Student: The target is a bacterial DNA-binding protein, or possibly one domain of it, and the site spans helices and neighbouring loops. Its sequence is: MTTRIKPIRIPSDVSQLPLDYPFGNRVSESLEEYAKRQGMSIGAIKKRADRGQLPILQDGPGAPREVNLYALFLQARYQAERYVTMTLA

The starting antibody Fv is: VH: QVQLVQSGAEVKKPGASVKVSCKASGYTFDNQFMHWVRQAPGQGLEWMGWIQLDDGITNYAQKVQGRVTMTADTSTSTAYMDLRSLRSDDTAVYYCARDYLTIPMAVWGQGTTVTVSS VL: DIVMTQTPLSLSVTPGQPASISCKSSQSVVSLFGTDSLYWYLQKPGQPPQLLIYEVSDRASGVPDRFSGSGSGTDFTLKISRVEAEDVGIYYCMQSKLGRMTFGQGTKVEIK

Predicted starting complex, target first:
């Protein structure tokens, strides 16, 4: 059984970004930019993107791939809530 | 994209243990959660707990706390649920269900029937 | 843990007519970040459950627009504007607040 979920859409207006959003007004960045910020090689990031391990924005076949920073932020919130009650031992 | 395939049906006696496996195929985002959910015959869904597949952190439902262990083997993309000290009321279909990004239990396995009888 | 109460537990619907399922929680299911952590699943006969609606009102891919979810806080509703034969099954609401999930009892929908 396969369930398909719509891609996480970035806000059309950056003023709607939450106050705790950590990337300023940037909602995406190139794979190369992401690799630099993570301290990883571009090859490692390309492999993660190819494997579906990163949320990617791409405007069609052949368009440049970019990392969806807003999706990463939402995933971080989701995980943080799950760990809150664990009192991180 | 992601498919979950579970191990086969089990018949057990009270006091025994059962270990159900759930193998994932396809690509998924890092730091995803796998849930185990059971359904007794003719009854509703009961959440048993989750495991975070990359760090092994778990959270168990109180009803099974102390009797359940959830583990994951990232090299084989397989999660396991081990339920000990089985009782007849543990008879159920056991499902694994995996998150997708921020959506809990977006993809479900086919279910594994566990029958506990004396 | 948060108790999820569905009403009705069983629903027999003439094809083409609307159906409505209520889900009420014993306490707020609003997340730490202000979103309602409420989801709907459908279990068709002989199948595992499948995601139908996420975050109160967002349809999973492939879910027809005759399904709609609404509500906030503690009171939520799933509506089917015109029930079809393929909609038969058991509908569950589920909350995921603070990483501890609970399901409603389920609502069986059948065609009369």
């Amino acid at each position: 059984m396969t369930t398909r979920i719509k891609p996480i859409r970035i806000p059309s207006d950056v003023s709607q970004l939450p106050l705790d959003y950590p990337f300023g007004n940037r909602v995406s960045e190139s794979l190369e930019e992401y690799a630099k910020r993570q301290g990883m090689s571009i090859g490692a990031i390309k492999k993660r993107a190819d494997r579906g391990q990163l949320p990617i924005l791409q405007d069609g076949p052949g368009a440049p791939r970019e990392v969806n920073l807003y999706a990463l932020f939402l995933q971080a919130r989701y995980q943080a809530e799950r760990y809150v009650t664990m009192t991180l031992a | 994209q992601v498919q979950l395939v579970q191990s086969g049906a089990e018949v057990k006696k009270p006091g025994a243990s059962v270990k159900v496996s759930c193998k994932a195929s396809g690509y998924t985002f890092d730091n995803q959660f796998m849930h185990w959910v059971r359904q007794a015959p003719g009854q509703g869904l009961e959440w048993m707990g989750w495991i975070q597949l990359d760090d092994g952190i778990t959270n168990y439902a109180q009803k099974v706390q102390g009797r359940v262990t959830m583990t994951a083997d990232t090299s084989t993309s397989t999660a396991y649920m081990d339920l000990r000290s089985l009782r007849s009321d543990d008879t159920a279909v056991y499902y694994c269900a995996r998150d997708y990004l921020t959506i809990p239990m977006a993809v479900w396995g086919q279910g594994t029937t566990v029958t506990v009888s004396s | 843990d948060i108790v999820m109460t569905q009403t009705p537990l069983s629903l027999s619907v003439t094809p083409g007519q609307p159906a409505s399922i209520s889900c009420k929680s014993s306490q707020s299911v609003v997340s730490l970040f202000g979103t309602d952590s409420l989801y709907w699943y459908l279990q068709k006969p002989g199948q595992p459950p499948q995601l139908l609606i996420y975050e109160v009102s967002d349809r999973a891919s492939g879910v027809p627009d005759r399904f709609s979810g609404s509500g906030s806080g503690t009171d939520f509703t799933l509506k089917i504007s015109r029930v079809e034969a393929e909609d038969v099954g058991i509908y569950y609401c589920m909350q995921s607040k603070l990483g501890r999930m609970t399901f409603g009892q389920g609502t069986k929908v059948e065609i009369k």

Tutor: The structures and binding effects, however plausible, are predictions rather than measurements. Numbering is sequential along each chain. Binder residues carry VH or VL; the others are the target's.

Student: Is the binder improved by VH F to M at position 33, VH Q to L at position 52 and VL G to N at position 99?

Tutor: It appears not; predicted binding worsens. VH F33, in CDR-H1, lies against Y78, Q79, R82 and Y83, while the other two only graze the target. Losing the ring may hurt, but the mutations come together and the variant's pose is uncertain.

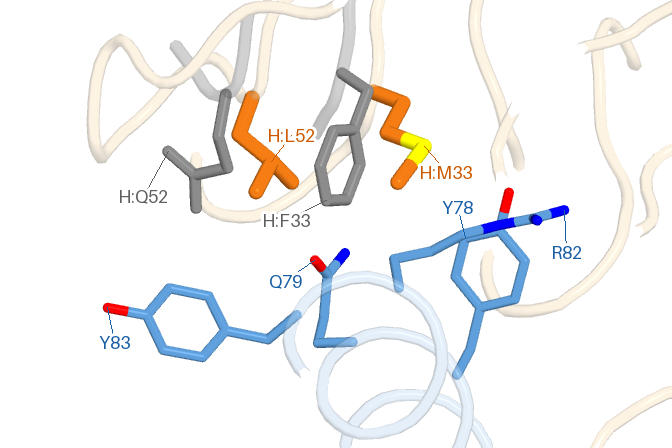
VH F to M at position 33 and Q to L at position 52 near Y78, Q79, R82 and Y83, with old side chains gray, new ones orange and target residues blue. Throughout, dashed lines are the polar contacts of just the one model drawn; the text follows the consensus of the predictions, so the two can differ.

Student: How does binding shift, if at all, with VH L to F at position 101?

Tutor: It shifts upward in the prediction, making this the running best. In CDR-H3, leucine meets only I8; phenylalanine also reaches A71 and L74, probably covering that hydrophobic patch better.

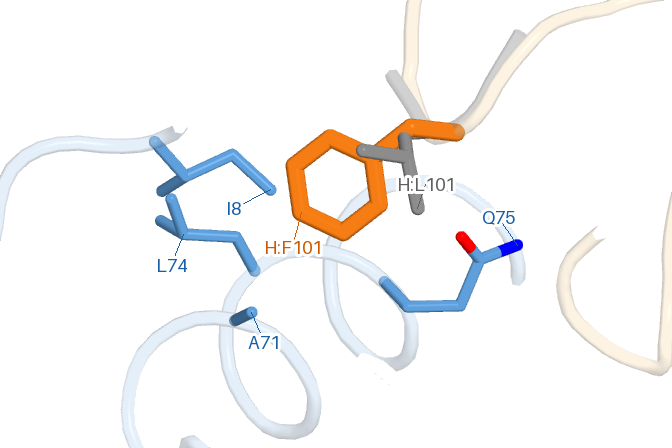
VH L to F at position 101, with I8, A71, L74 and Q75.

Student: Is binding impaired by VH N to Q at position 31, VH F to I at position 33 and VL S to G at position 31?

Tutor: Yes, predicted binding is impaired. No reliable pose emerges. VH N31 and VL S31 make only glancing contact beforehand, so the lost ring is again a suspect.

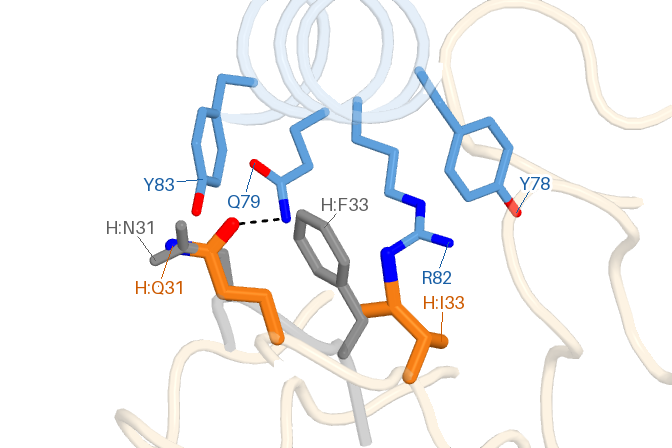
VH F to I at position 33 and N to Q at position 31, with Y78, Q79, R82 and Y83.

Student: Does VH D to E at position 99 outperform the running best?

Tutor: No, it is predicted to underperform. VH D99, in CDR-H3, hydrogen-bonds to Y78 and forms a salt bridge with R82. Glutamate keeps the charge, so its length may be the problem, though its placement is uncertain.

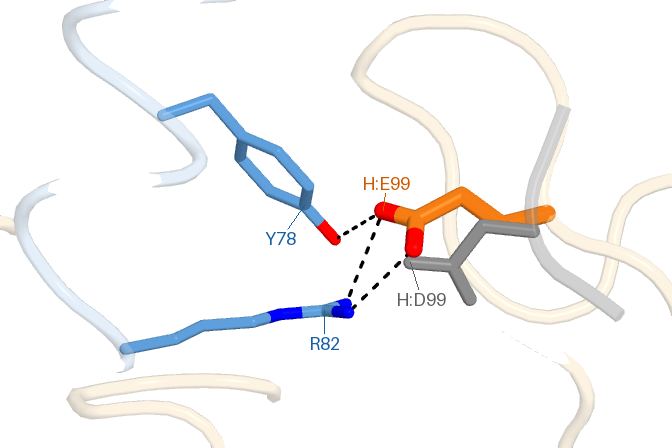
VH D to E at position 99, with Y78 and R82.

Student: How do you rate VH F to L at position 29?

Tutor: Most likely harmful to predicted binding. This CDR-H1 ring rests on I8, L54 and P55. Leucine may cover them less well, but there is no dependable pose to check.

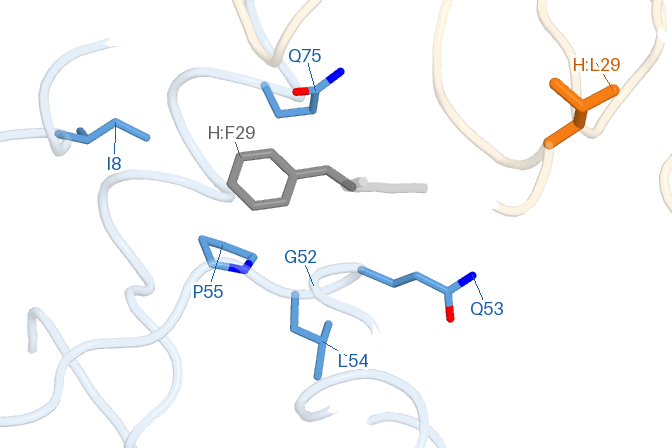
VH F to L at position 29, laid onto the earlier design's pose, with I8, L54 and P55.

Student: Is the binder improved by VL M to D at position 101?

Tutor: It appears so in the prediction, and the mutation is kept. In CDR-L3, methionine only brushes R82, and aspartate makes no stable contact. A negative charge near arginine may help, but direct contacts don't explain the gain.

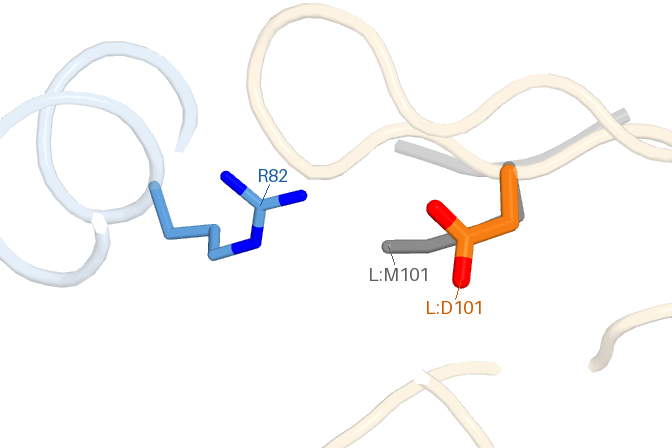
VL M to D at position 101, with R82.

Student: How does binding shift with VH F to N at position 101?

Tutor: Predicted binding hardly shifts, so phenylalanine stays. The ring now lies against P55 and Q75, whereas asparagine meets I8. Apparently a ring is not essential here.

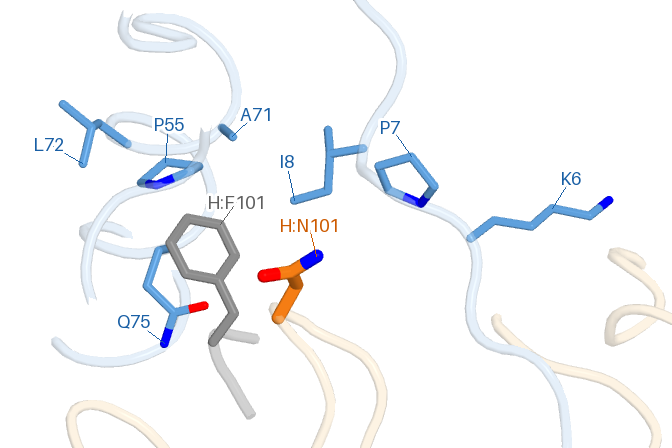
VH F to N at position 101, with I8, P55 and Q75.

Student: Is binding impaired by VH Q to H at position 52?

Tutor: Not at all; predicted binding is enhanced, and histidine carries forward. This CDR-H2 residue still packs against Y83 and adds a hydrogen bond to it, so a polar ring may suit that tyrosine.

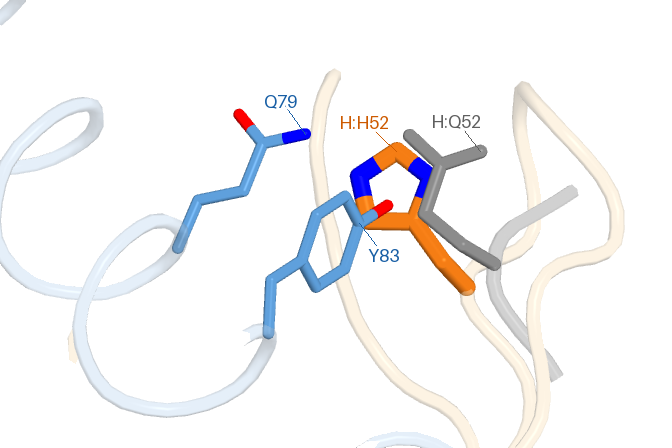
VH Q to H at position 52, with Q79 and Y83.

Student: Does VL S to L at position 37 outperform the running best?

Tutor: No, predicted performance is on par, and serine stays. Leucine gives this CDR-L1 position a contact with E81 that serine lacks, but a hydrocarbon probably gains little against a charged residue.

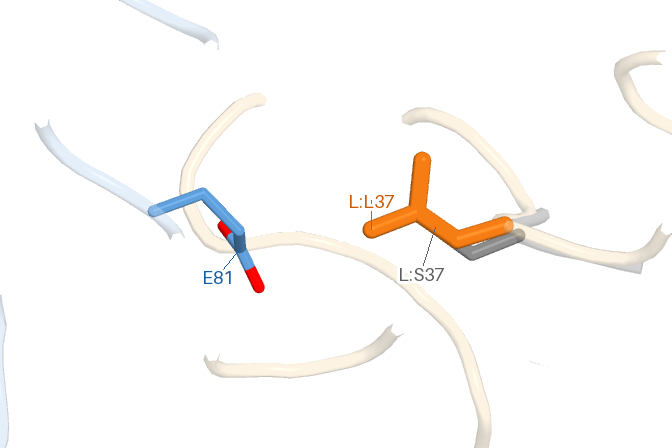
VL S to L at position 37, with E81.

Student: Rate a step combining VH D to I at position 30, VH F to S at position 101 and VL Y to W at position 54.

Tutor: Harmful, by the prediction. Isoleucine loses the CDR-H1 salt bridge to R48. Serine trades packing against I8, A71, L74 and Q75 for a hydrogen bond to Q75. In the framework, tryptophan loses tyrosine's contact with I5. Any of these could contribute.

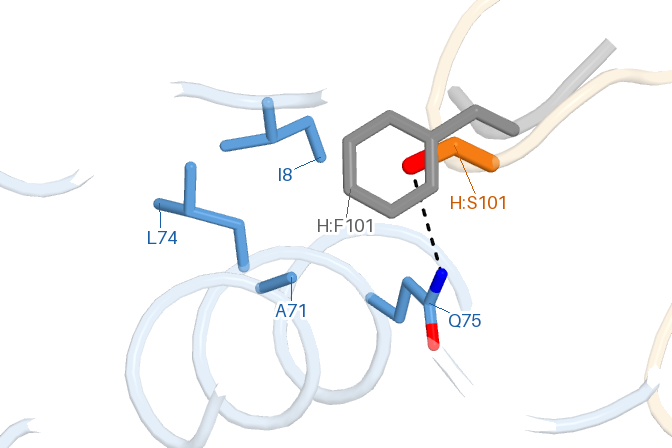
VH F to S at position 101, with I8, A71, L74 and Q75.

Student: Is the binder improved by F to Y at position 29, D to E at position 30 and T to V at position 102, all in VH?

Tutor: It appears so; predicted binding improves, and all three are kept. VH Y29 leaves I8, retains L54 and P55, and gains a backbone hydrogen bond with G52. VH E30 preserves the R48 bridge. VH V102 meets L74, Q75 and Y78 as threonine does, perhaps suiting that largely nonpolar surface better. No single mutation can take the credit.

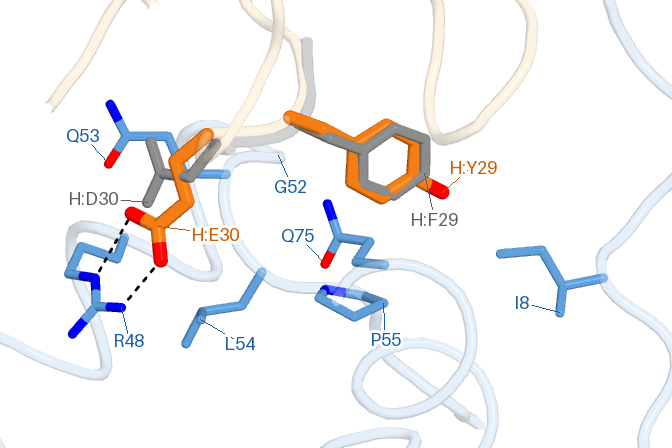
VH F to Y at position 29 and D to E at position 30, with R48, G52, L54 and P55.

Student: How does binding shift with VH E to L at position 30, VL S to K at position 31 and VL Y to M at position 54?

Tutor: Downward, in the prediction. Leucine touches R48 but cannot pair with its charge, and methionine loses tyrosine's contacts with I5 and the K6 backbone. Lysine's new salt bridge to E81 apparently fails to compensate.

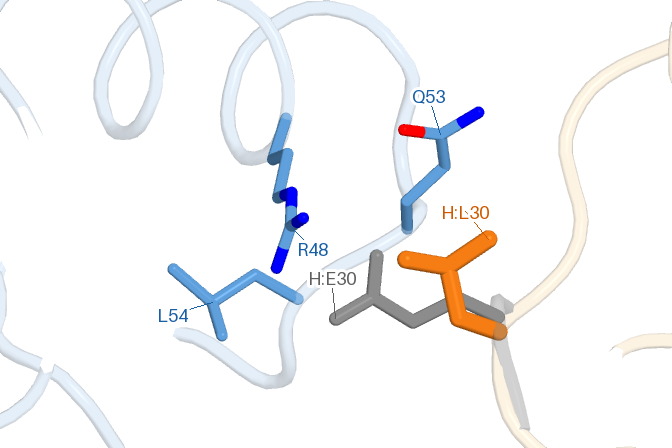
VH E to L at position 30, with R48, Q53 and L54.

Student: Is binding impaired by E to D at position 30, F to D at position 33 and D to L at position 55, all in VH?

Tutor: Yes, predicted binding is severely impaired. VH D30 has no lasting target contact, and VH L55, in CDR-H2, loses the hydrogen bond to Y83. VH D33 pairs with R82 but gives up the ring's broad packing. The step can't separate these losses.

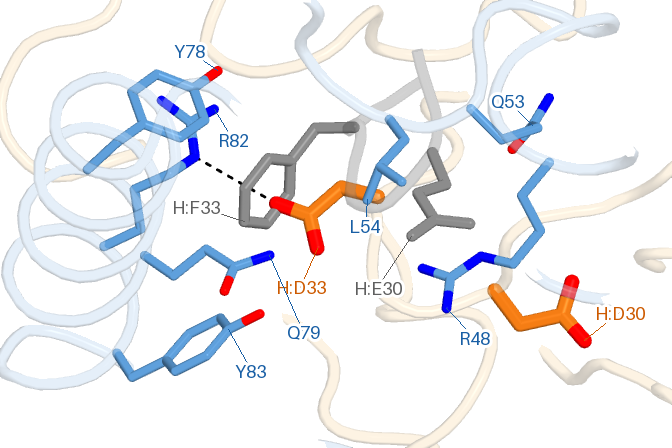
VH F to D at position 33 and E to D at position 30, with R48, Y78, R82 and Y83.

Student: Does VL G to Y at position 99 outperform the running best?

Tutor: No, it is expected to underperform. In CDR-L3, glycine skims R82, while tyrosine reaches T85, M86 and A89. Yet contacts elsewhere with G52, Y78 and R82 disappear, so the bulk may disturb the wider fit.

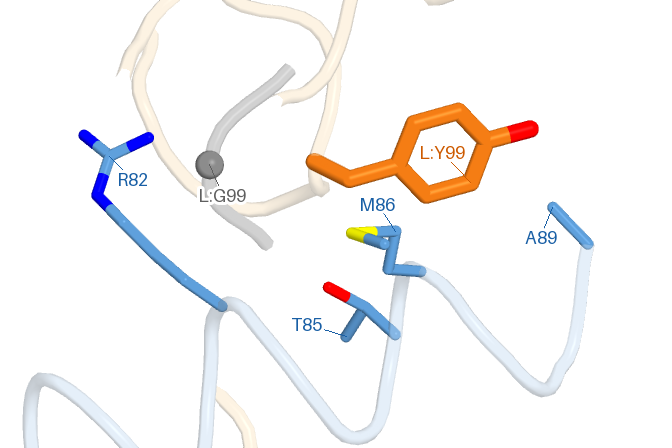
VL G to Y at position 99, with R82, T85, M86 and A89.

Student: Rate VH E to D at position 30 on its own.

Tutor: Most likely harmful to predicted binding. Aspartate loses R48 and scarcely reaches Q53, while VH Y29 lets go of G52, L54 and P55. Aspartate does bridge to R48 in earlier designs, so the preference for length may depend on VH Y29 or VH V102.

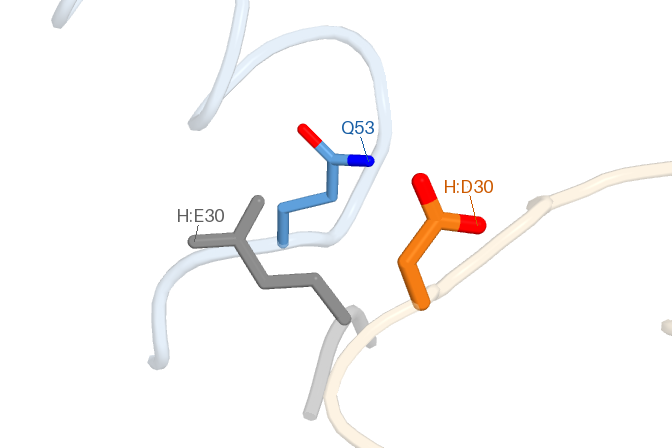
VH E to D at position 30, with Q53 and the old binder laid onto the new pose.

Student: Is the binder improved by VH E to M at position 30?

Tutor: It appears not; predicted binding worsens sharply. Methionine still touches Q53 but loses the R48 bridge and the backbone hydrogen bonds with Q53 and Q75. Length without charge seems insufficient.

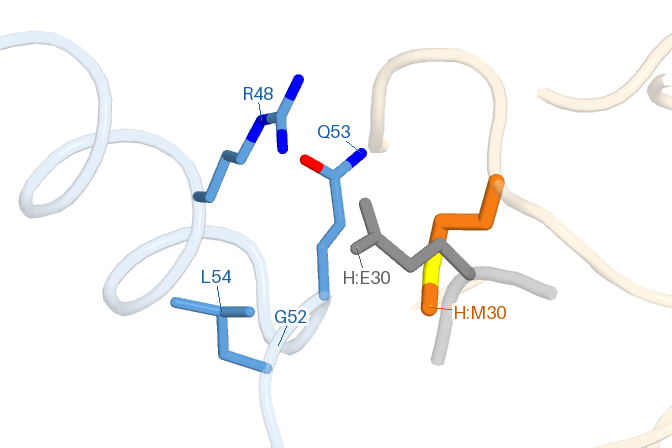
VH E to M at position 30, with R48, G52, Q53 and L54.

Student: Which design is best overall?

Tutor: The one carrying VH Y29, VH E30, VH H52, VH F101, VH V102 and VL D101. It is predicted to bind far better than the start, with moderate confidence in its interface: VH: QVQLVQSGAEVKKPGASVKVSCKASGYTYENQFMHWVRQAPGQGLEWMGWIHLDDGITNYAQKVQGRVTMTADTSTSTAYMDLRSLRSDDTAVYYCARDYFVIPMAVWGQGTTVTVSS VL: DIVMTQTPLSLSVTPGQPASISCKSSQSVVSLFGTDSLYWYLQKPGQPPQLLIYEVSDRASGVPDRFSGSGSGTDFTLKISRVEAEDVGIYYCMQSKLGRDTFGQGTKVEIK

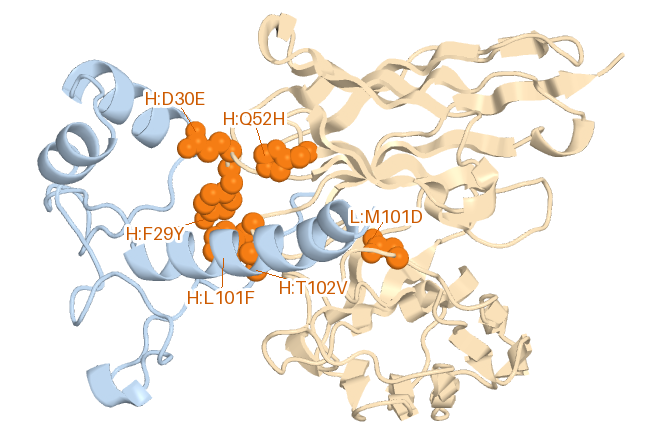
The final complex, with the target pale blue, the binder pale orange and side chains that differ from the start as orange spheres.

Student: What does this target want from a binder?

Tutor: The predictions favor an acid at VH position 30 facing R48, specifically glutamate in the final setting, beside an aromatic at VH position 29 covering L54 and P55. Along the helix from Y78 to Y83, they favor the ring of VH F33, the short acid VH D99, and polar partners for Y83 in VH H52 and VH D55. VH F101 and VH V102 cover the patch around L74, although asparagine is tolerated at VH position 101. VL Y54 holds I5 and K6, and aspartate is preferred to methionine at VL position 101. The evidence for VH F33, VH D55, VH V102 and VL Y54 comes only from combined mutations.

They disfavor hydrophobic residues at VH position 30, leucine at VH position 29, glutamate at VH position 99 and tyrosine at VL position 99. A new contact seems worth little when it costs established ones.